Researcher: The target is a tetratricopeptide repeat protein from Cyanobacteriota, possibly a single domain of it.

Target sequence: MKNYIENELDNPKSWYSQAEILFNLGCYEEALAKCNETLTIQPDHYTAWVLRGSALTHLNCYPQALTSFEKALKIQPDDKTALLFKGLALHHLGRYKYAYTTYNQVLGTQKPSIWQKLIQLLQGLVHPSAVKLG

Starting nanobody, numbered sequentially: QVQLVESGGGLVQAGGTLKLSCAASGSISFILGTAWYRQAPGKQRELVASILNGVFTVYADSVKGRFTISKDNAENTLYLRMNSLKPEDTAVYYCKATTLSDRGVTDYWGQGTQVTVSS

Predicted starting complex, target first:
Amino acid sequence: MKNYIENELDNPKSWYSQAEILFNLGCYEEALAKCNETLTIQPDHYTAWVLRGSALTHLNCYPQALTSFEKALKIQPDDKTALLFKGLALHHLGRYKYAYTTYNQVLGTQKPSIWQKLIQLLQGLVHPSAVKLG
Amino acid sequence: QVQLVESGGGLVQAGGTLKLSCAASGSISFILGTAWYRQAPGKQRELVASILNGVFTVYADSVKGRFTISKDNAENTLYLRMNSLKPEDTAVYYCKATTLSDRGVTDYWGQGTQVTVSS
Repeated sequence: MKNYIENELDNPKSWYSQAEILFNLGCYEEALAKCNETLTIQPDHYTAWVLRGSALTHLNCYPQALTSFEKALKIQPDDKTALLFKGLALHHLGRYKYAYTTYNQVLGTQKPSIWQKLIQLLQGLVHPSAVKLG
Repeated sequence: QVQLVESGGGLVQAGGTLKLSCAASGSISFILGTAWYRQAPGKQRELVASILNGVFTVYADSVKGRFTISKDNAENTLYLRMNSLKPEDTAVYYCKATTLSDRGVTDYWGQGTQVTVSS
């Protein structure tokens, strides 16, 4: 077998890095494919699930994006990145009550950051008397 | 490992237009979002506009309808087009990029570009 050589492109450690590069270039279908390859070998790869959901969001595949963010949250249940992106996907699907609940999970046990400011602006735009922090 | 360089600031009369640019370079991880902030003398830095996940745009109430944020992925450049400028828009404008890696979320800031709006 001439091709026993480990190929850098087939190296699972490099698949996620390729997905990052492709995503940042706007090549969302290719990034999604590399995320899927990564997740086949390492199904508990948190950032690959978030990147997959983000790529699917760009492809207007919101139900599948939501699934990806929920998988990320099974790995890190309190992660503000995945919670915010889940909320935005729910918002796009018109599921506003669930989106508000998700945004409230992200609101401020930490110092103000871009996430907290974005959440506060979204809360002000969508539901001024929103569901309490959860 | 990420450098952000703002440009396009300057002096403009009230009602005028400016376009700010922010060029990103270096070793770039998964970009979660990009934003413009501003800080007037004696005031806290405030969010002006952001693009989250490359698709969701958010604007501060004070700039809605006047400012437009956009990004060119091929040039890795973030823009802020500012129309109908007012003296209260006078501030140093900062570009921010937020990335996700296995070490978590990291914020990168530019050095800022001055915008001055005269009445």

Modeller: All structures and binding outcomes here are predictions, with no affinity measurements behind them.

Researcher: The first variant is S29→G + V105→I. In CDR1, the backbone of S29 hydrogen-bonds to target N24, and in CDR3, V105 grazes target T81 and W115. Is it a stronger or weaker predicted binder?

Modeller: Neither, it is about on par, so the starting design remains the parent sequence. G29 keeps the bond, which needs no side chain, and I105 stays peripheral. Binder N53 loses contact with target S54, and binder V55 with target H58, at no evident net cost.

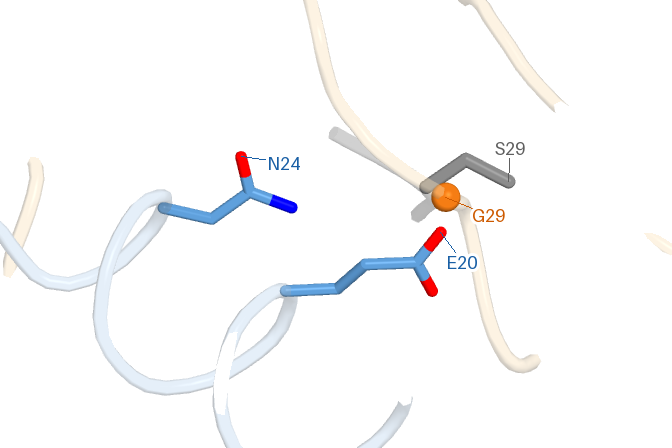
S29→G near target E20 and N24, with old side chains gray, new ones orange and target residues blue. Throughout, dashed lines are the polar contacts of just the one model drawn; a bond that most other predictions lack is treated as absent in the text.

Researcher: Binder F30 sits against target E20, F23, V50, L51 and S54, and T98 rests on target W115. With F30→K + T98→R, would predicted binding remain the same?

Modeller: No, it would fall sharply, and no reliable complex emerges. A charged lysine probably suits the largely nonpolar site around F30 poorly, though the arginine could also be responsible.

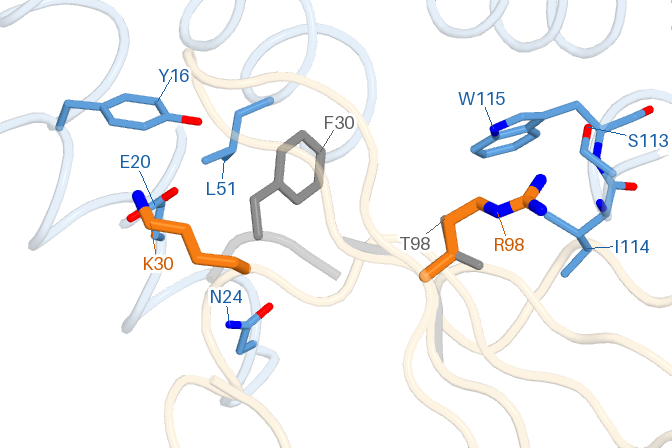
F30→K + T98→R overlaid on the parent pose, near target E20, L51 and W115.

Researcher: What happens to predicted binding with I28→P + S29→P + F30→L + S50→R? Besides the S29 and F30 contacts, I28 brushes target N24, and S50 in CDR2 brushes target L118.

Modeller: It probably deteriorates badly, with no dependable pose. Consecutive prolines may distort CDR1, leucine offers less surface than phenylalanine, and arginine brings charge near a hydrophobic residue. These effects cannot be separated.

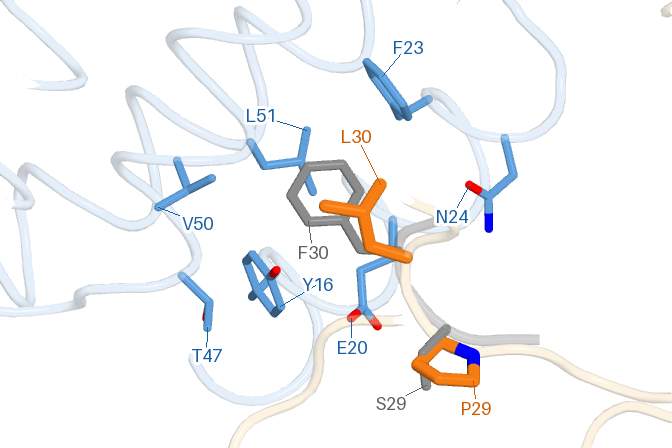
S29→P and F30→L overlaid on the parent pose, near target F23, N24 and L51.

Researcher: Rank S50→I + D102→N against the parent sequence. Binder S50 and D102 only skim target L118 and T47, respectively. Which is predicted to bind more strongly?

Modeller: The parent sequence, by far. The variant cannot be placed with confidence, and such faint original contacts do not explain why.

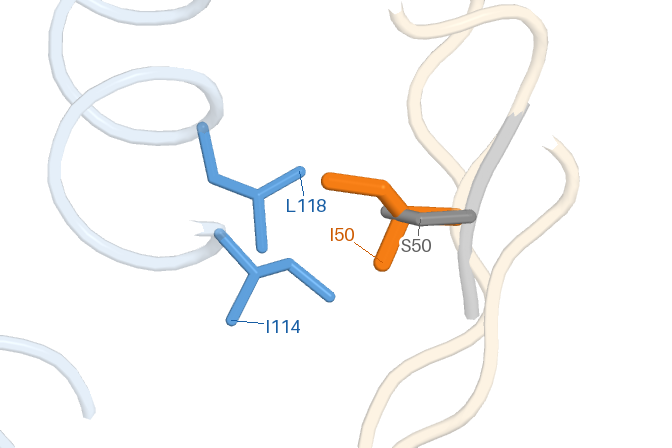
S50→I overlaid on the parent pose, near target I114 and L118.

Researcher: In CDR2, F56 leans on target L88, while V105 lies at the edge of the interface. Is the modelled interaction reinforced by F56→L + V105→F?

Modeller: No, it is likely severely undermined, and no clear binding mode remains. Position 56 may need an aromatic ring, or phenylalanine may be too bulky at 105.

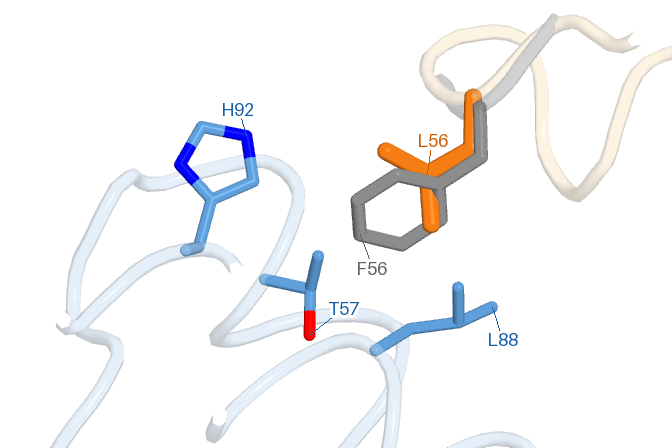
F56→L overlaid on the parent pose, near target L88 and H92.

Researcher: Binder G54 lightly touches target H58, as S50 does target L118. Is S50→V + G54→I worth pursuing on predicted binding?

Modeller: No, it is expected to bind much worse, and its placement is uncertain. Glycine allows backbone angles that branched residues resist, so CDR2 may be strained, but valine could contribute too.

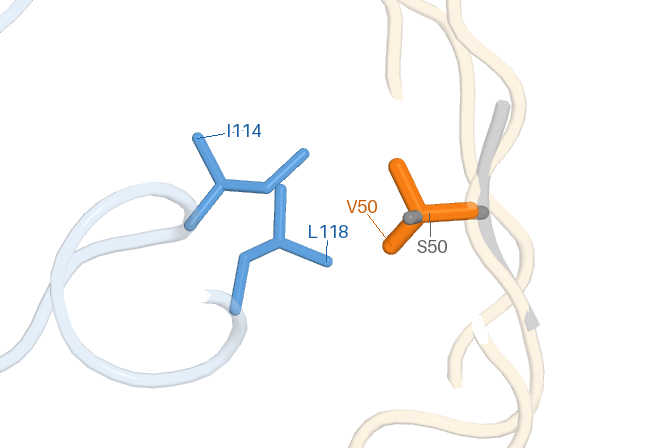
S50→V overlaid on the parent pose, near target I114 and L118.

Researcher: Binder K96 lies against target I114, while S50, G54 and D102 make only glancing contacts. Is S50→M + G54→S + K96→V + D102→L predicted to be stronger or weaker?

Modeller: Weaker, and it docks differently. M50 packs against target L118, but the binder's S54 and V96 make no consistent contact. L102 merely skims target V50, L51, S54, T81 and F85. The added hydrophobic surface apparently fails to replace the original fit.

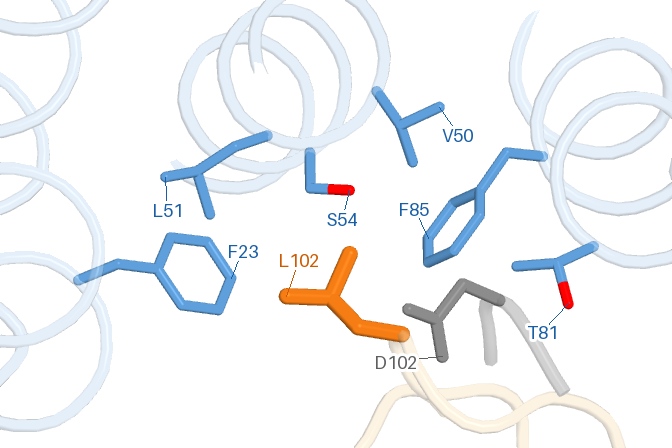
D102→L with the old binder overlaid on the new pose, near target V50, L51 and F85.

Researcher: In CDR3, L100 nestles against target Y46, T47 and V50, with D102 just reaching T47. With L100→F + D102→Y, would predicted binding remain the same?

Modeller: No, it would drop steeply, leaving no trustworthy pose. Two aromatic rings may be more than this stretch of target helix accommodates.

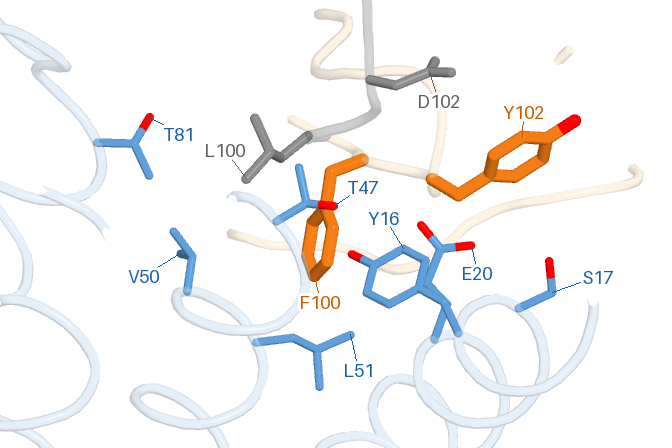
L100→F + D102→Y overlaid on the parent pose, near target T47, V50 and T81.

Researcher: What happens to predicted binding with S29→R + G54→Q? These replace the binder residues that bond to target N24 and graze target H58.

Modeller: It probably deteriorates. R29 keeps the backbone bond and forms a salt bridge with target E20, while Q54 touches target F23 and hydrogen-bonds to its backbone. However, the pose shifts, so these attractive contacts may come at the expense of the overall fit.

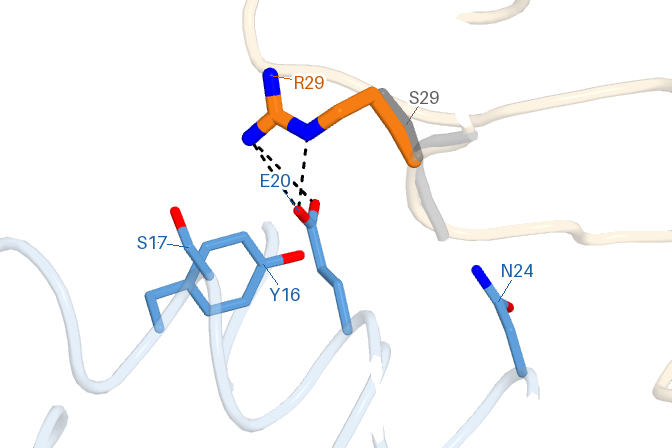
S29→R near target E20 and N24.

Researcher: In CDR1, L32 contacts target T81, F85 and W115, and G54 sits beside target H58. Which is predicted to bind more strongly, L32→Y + G54→M or the parent sequence?

Modeller: The parent sequence, by a wide margin, as the variant finds no convincing pose. Tyrosine may crowd the leucine's site, and losing the CDR2 glycine is again a possible cause.

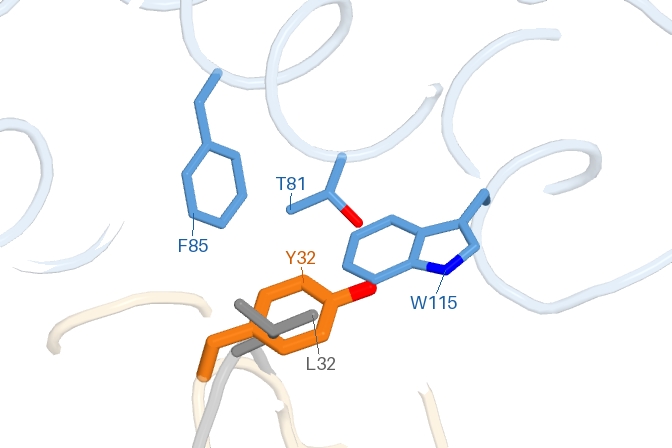
L32→Y overlaid on the parent pose, near target T81, F85 and W115.

Researcher: Binder I31 packs against target N24 and bonds to it through the backbone, while S50 grazes target L118. Is the modelled interaction reinforced by I31→Q + S50→W?

Modeller: No, it is likely heavily undermined, with no reliable complex. Every larger residue tried at 50 belongs to a poorer variant, which suggests limited room, although none is tested alone.

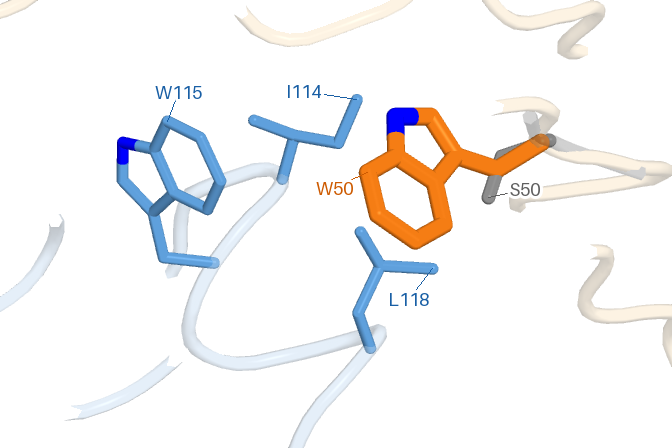
S50→W overlaid on the parent pose, near target I114, W115 and L118.

Researcher: Binder S29 bonds to target N24, F56 rests on target L88, D102 brushes target T47, and R103 has no lasting contact. Is S29→G + F56→Y + D102→G + R103→S worth pursuing on predicted binding?

Modeller: Yes, it is expected to bind better and becomes the parent sequence. Y56 keeps the L88 contact and also packs against and hydrogen-bonds to target H92. G29, G102 and S103 behave much like their predecessors. Adding a hydroxyl while keeping the ring is a plausible reason, but the substitutions share the credit.

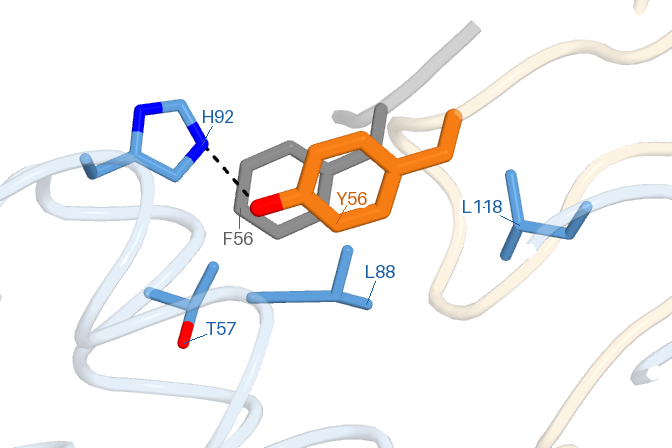
F56→Y near target L88 and H92.

Researcher: Binder G29 holds the backbone bond to target N24, and F30 fills the site around target F23, V50 and L51. Is G29→I + F30→I predicted to be stronger or weaker?

Modeller: Much weaker, with no well-defined pose. Lysine, leucine and isoleucine at 30 all accompany large losses, suggesting that the ring matters, though other substitutions are always present.

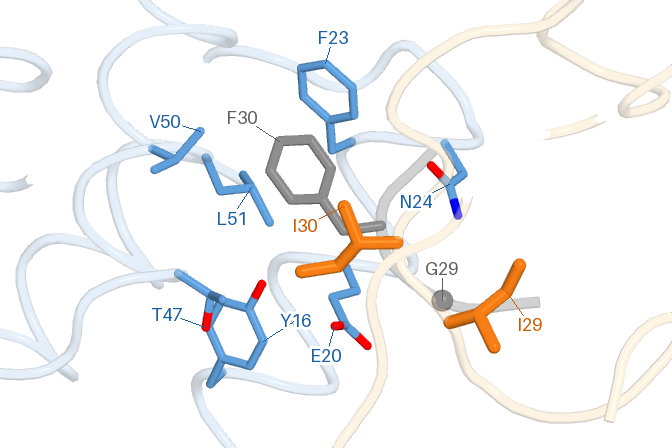
G29→I + F30→I overlaid on the parent pose, near target F23, N24 and L51.

Researcher: Binder L32 contacts target T81 and F85, and L52 contacts target L84, F85, W115 and L118. Binder V58 meets target L118, and L100 meets target Y46, T47 and V50. With L32→G + L52→T + V58→T + L100→P, would predicted binding remain the same?

Modeller: No, it would decrease greatly, and the binder has no settled position. Hydrophobic packing is probably stripped from all three loops at once.

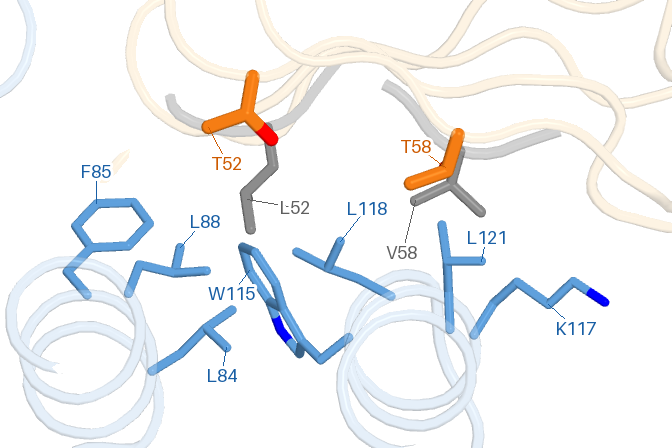
L52→T and V58→T overlaid on the parent pose, near target F85, W115 and L118.

Researcher: What happens to predicted binding with L32→I + G104→D? Binder L32 lies on target T81 and F85, and G104 has no consistent target contact.

Modeller: It probably improves, and this becomes the parent sequence. I32 keeps both contacts and reaches target W115, as the starting leucine did. Binder F30 gains target T47, L100 gains target T81, and the G102 backbone hydrogen-bonds to T47. Isoleucine may seat the loops more snugly, though D104, still without steady contact, could help by shaping CDR3.

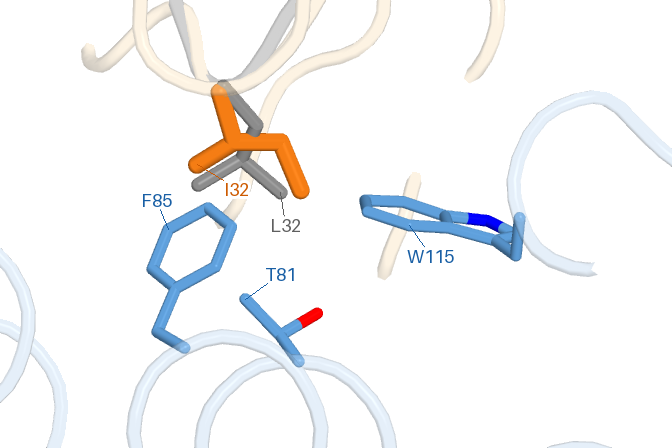
L32→I near target T81, F85 and W115.

Researcher: In CDR2, N53 hydrogen-bonds to target S54, packs against it and F85, and bonds through its backbone to target H58. Binder G102 bonds to target T47. Which is predicted to bind more strongly, N53→S + G102→K or the parent sequence?

Modeller: The parent sequence, by a long way, since the variant yields no credible complex. Serine may be too short to replace the asparagine, and lysine may crowd the close approach to T47.

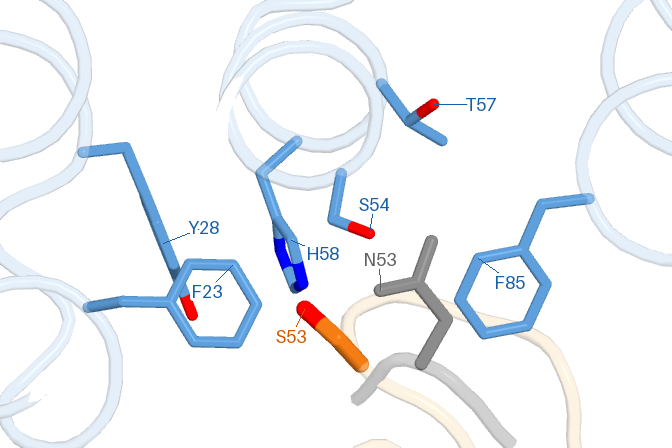
N53→S overlaid on the parent pose, near target S54, H58 and F85.

Researcher: Binder G33 has no stable target contact, and V55 rests on target H58. Is the modelled interaction reinforced by G33→L + V55→I?

Modeller: Yes, it is likely reinforced, and both substitutions are kept. L33 reaches target I114, I55 covers target T57 as well as H58, and binder S103 now meets target Q76. The hydrogen bonds from binder I31 to target N24 and from binder N73 to target Y28 disappear. The extra nonpolar packing probably outweighs them, though neither substitution is isolated.

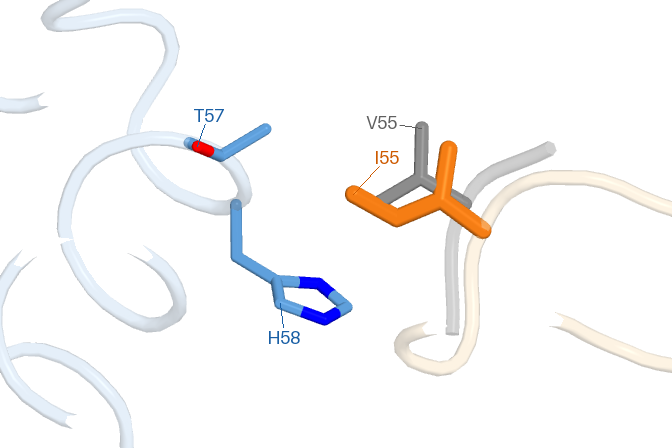
V55→I near target T57 and H58.

Researcher: Which design is best overall?

Modeller: That last variant, which has a confidently modelled interface and is predicted to bind far better than the start. It carries S29→G + L32→I + G33→L + V55→I + F56→Y + D102→G + R103→S + G104→D.

Final sequence: QVQLVESGGGLVQAGGTLKLSCAASGSIGFIILTAWYRQAPGKQRELVASILNGIYTVYADSVKGRFTISKDNAENTLYLRMNSLKPEDTAVYYCKATTLSGSDVTDYWGQGTQVTVSS

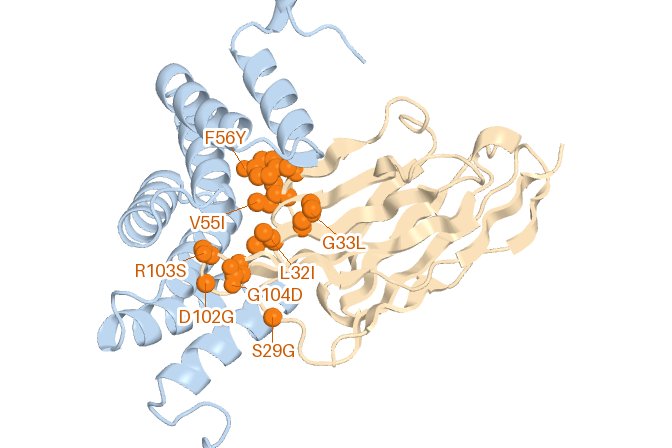
The final complex, with the target pale blue, the binder pale orange and side chains that differ from the start as orange spheres.

Researcher: What does this target want from a binder?

Modeller: The predictions favor hydrophobic coverage of its helices. Binder F30 supplies a ring against target F23, V50 and L51. Aliphatic side chains at binder 32, 33, 52 and 58 cover target F85, I114, W115 and L118, while I55 meets target T57 and H58, and L100 meets target T47, V50 and T81.

They also favor a few well-placed hydrogen bonds: binder N53 to target S54 and H58, Y56 to target H92, and the backbones of G29 and G102 to target N24 and T47.

They disfavor losing the rings at binder 30 and 56, adding rings at 32 or 100, shortening N53, enlarging S50 or G54, and putting bulk at 29 or 102. Because substitutions always come in combination, each of these preferences is an inference.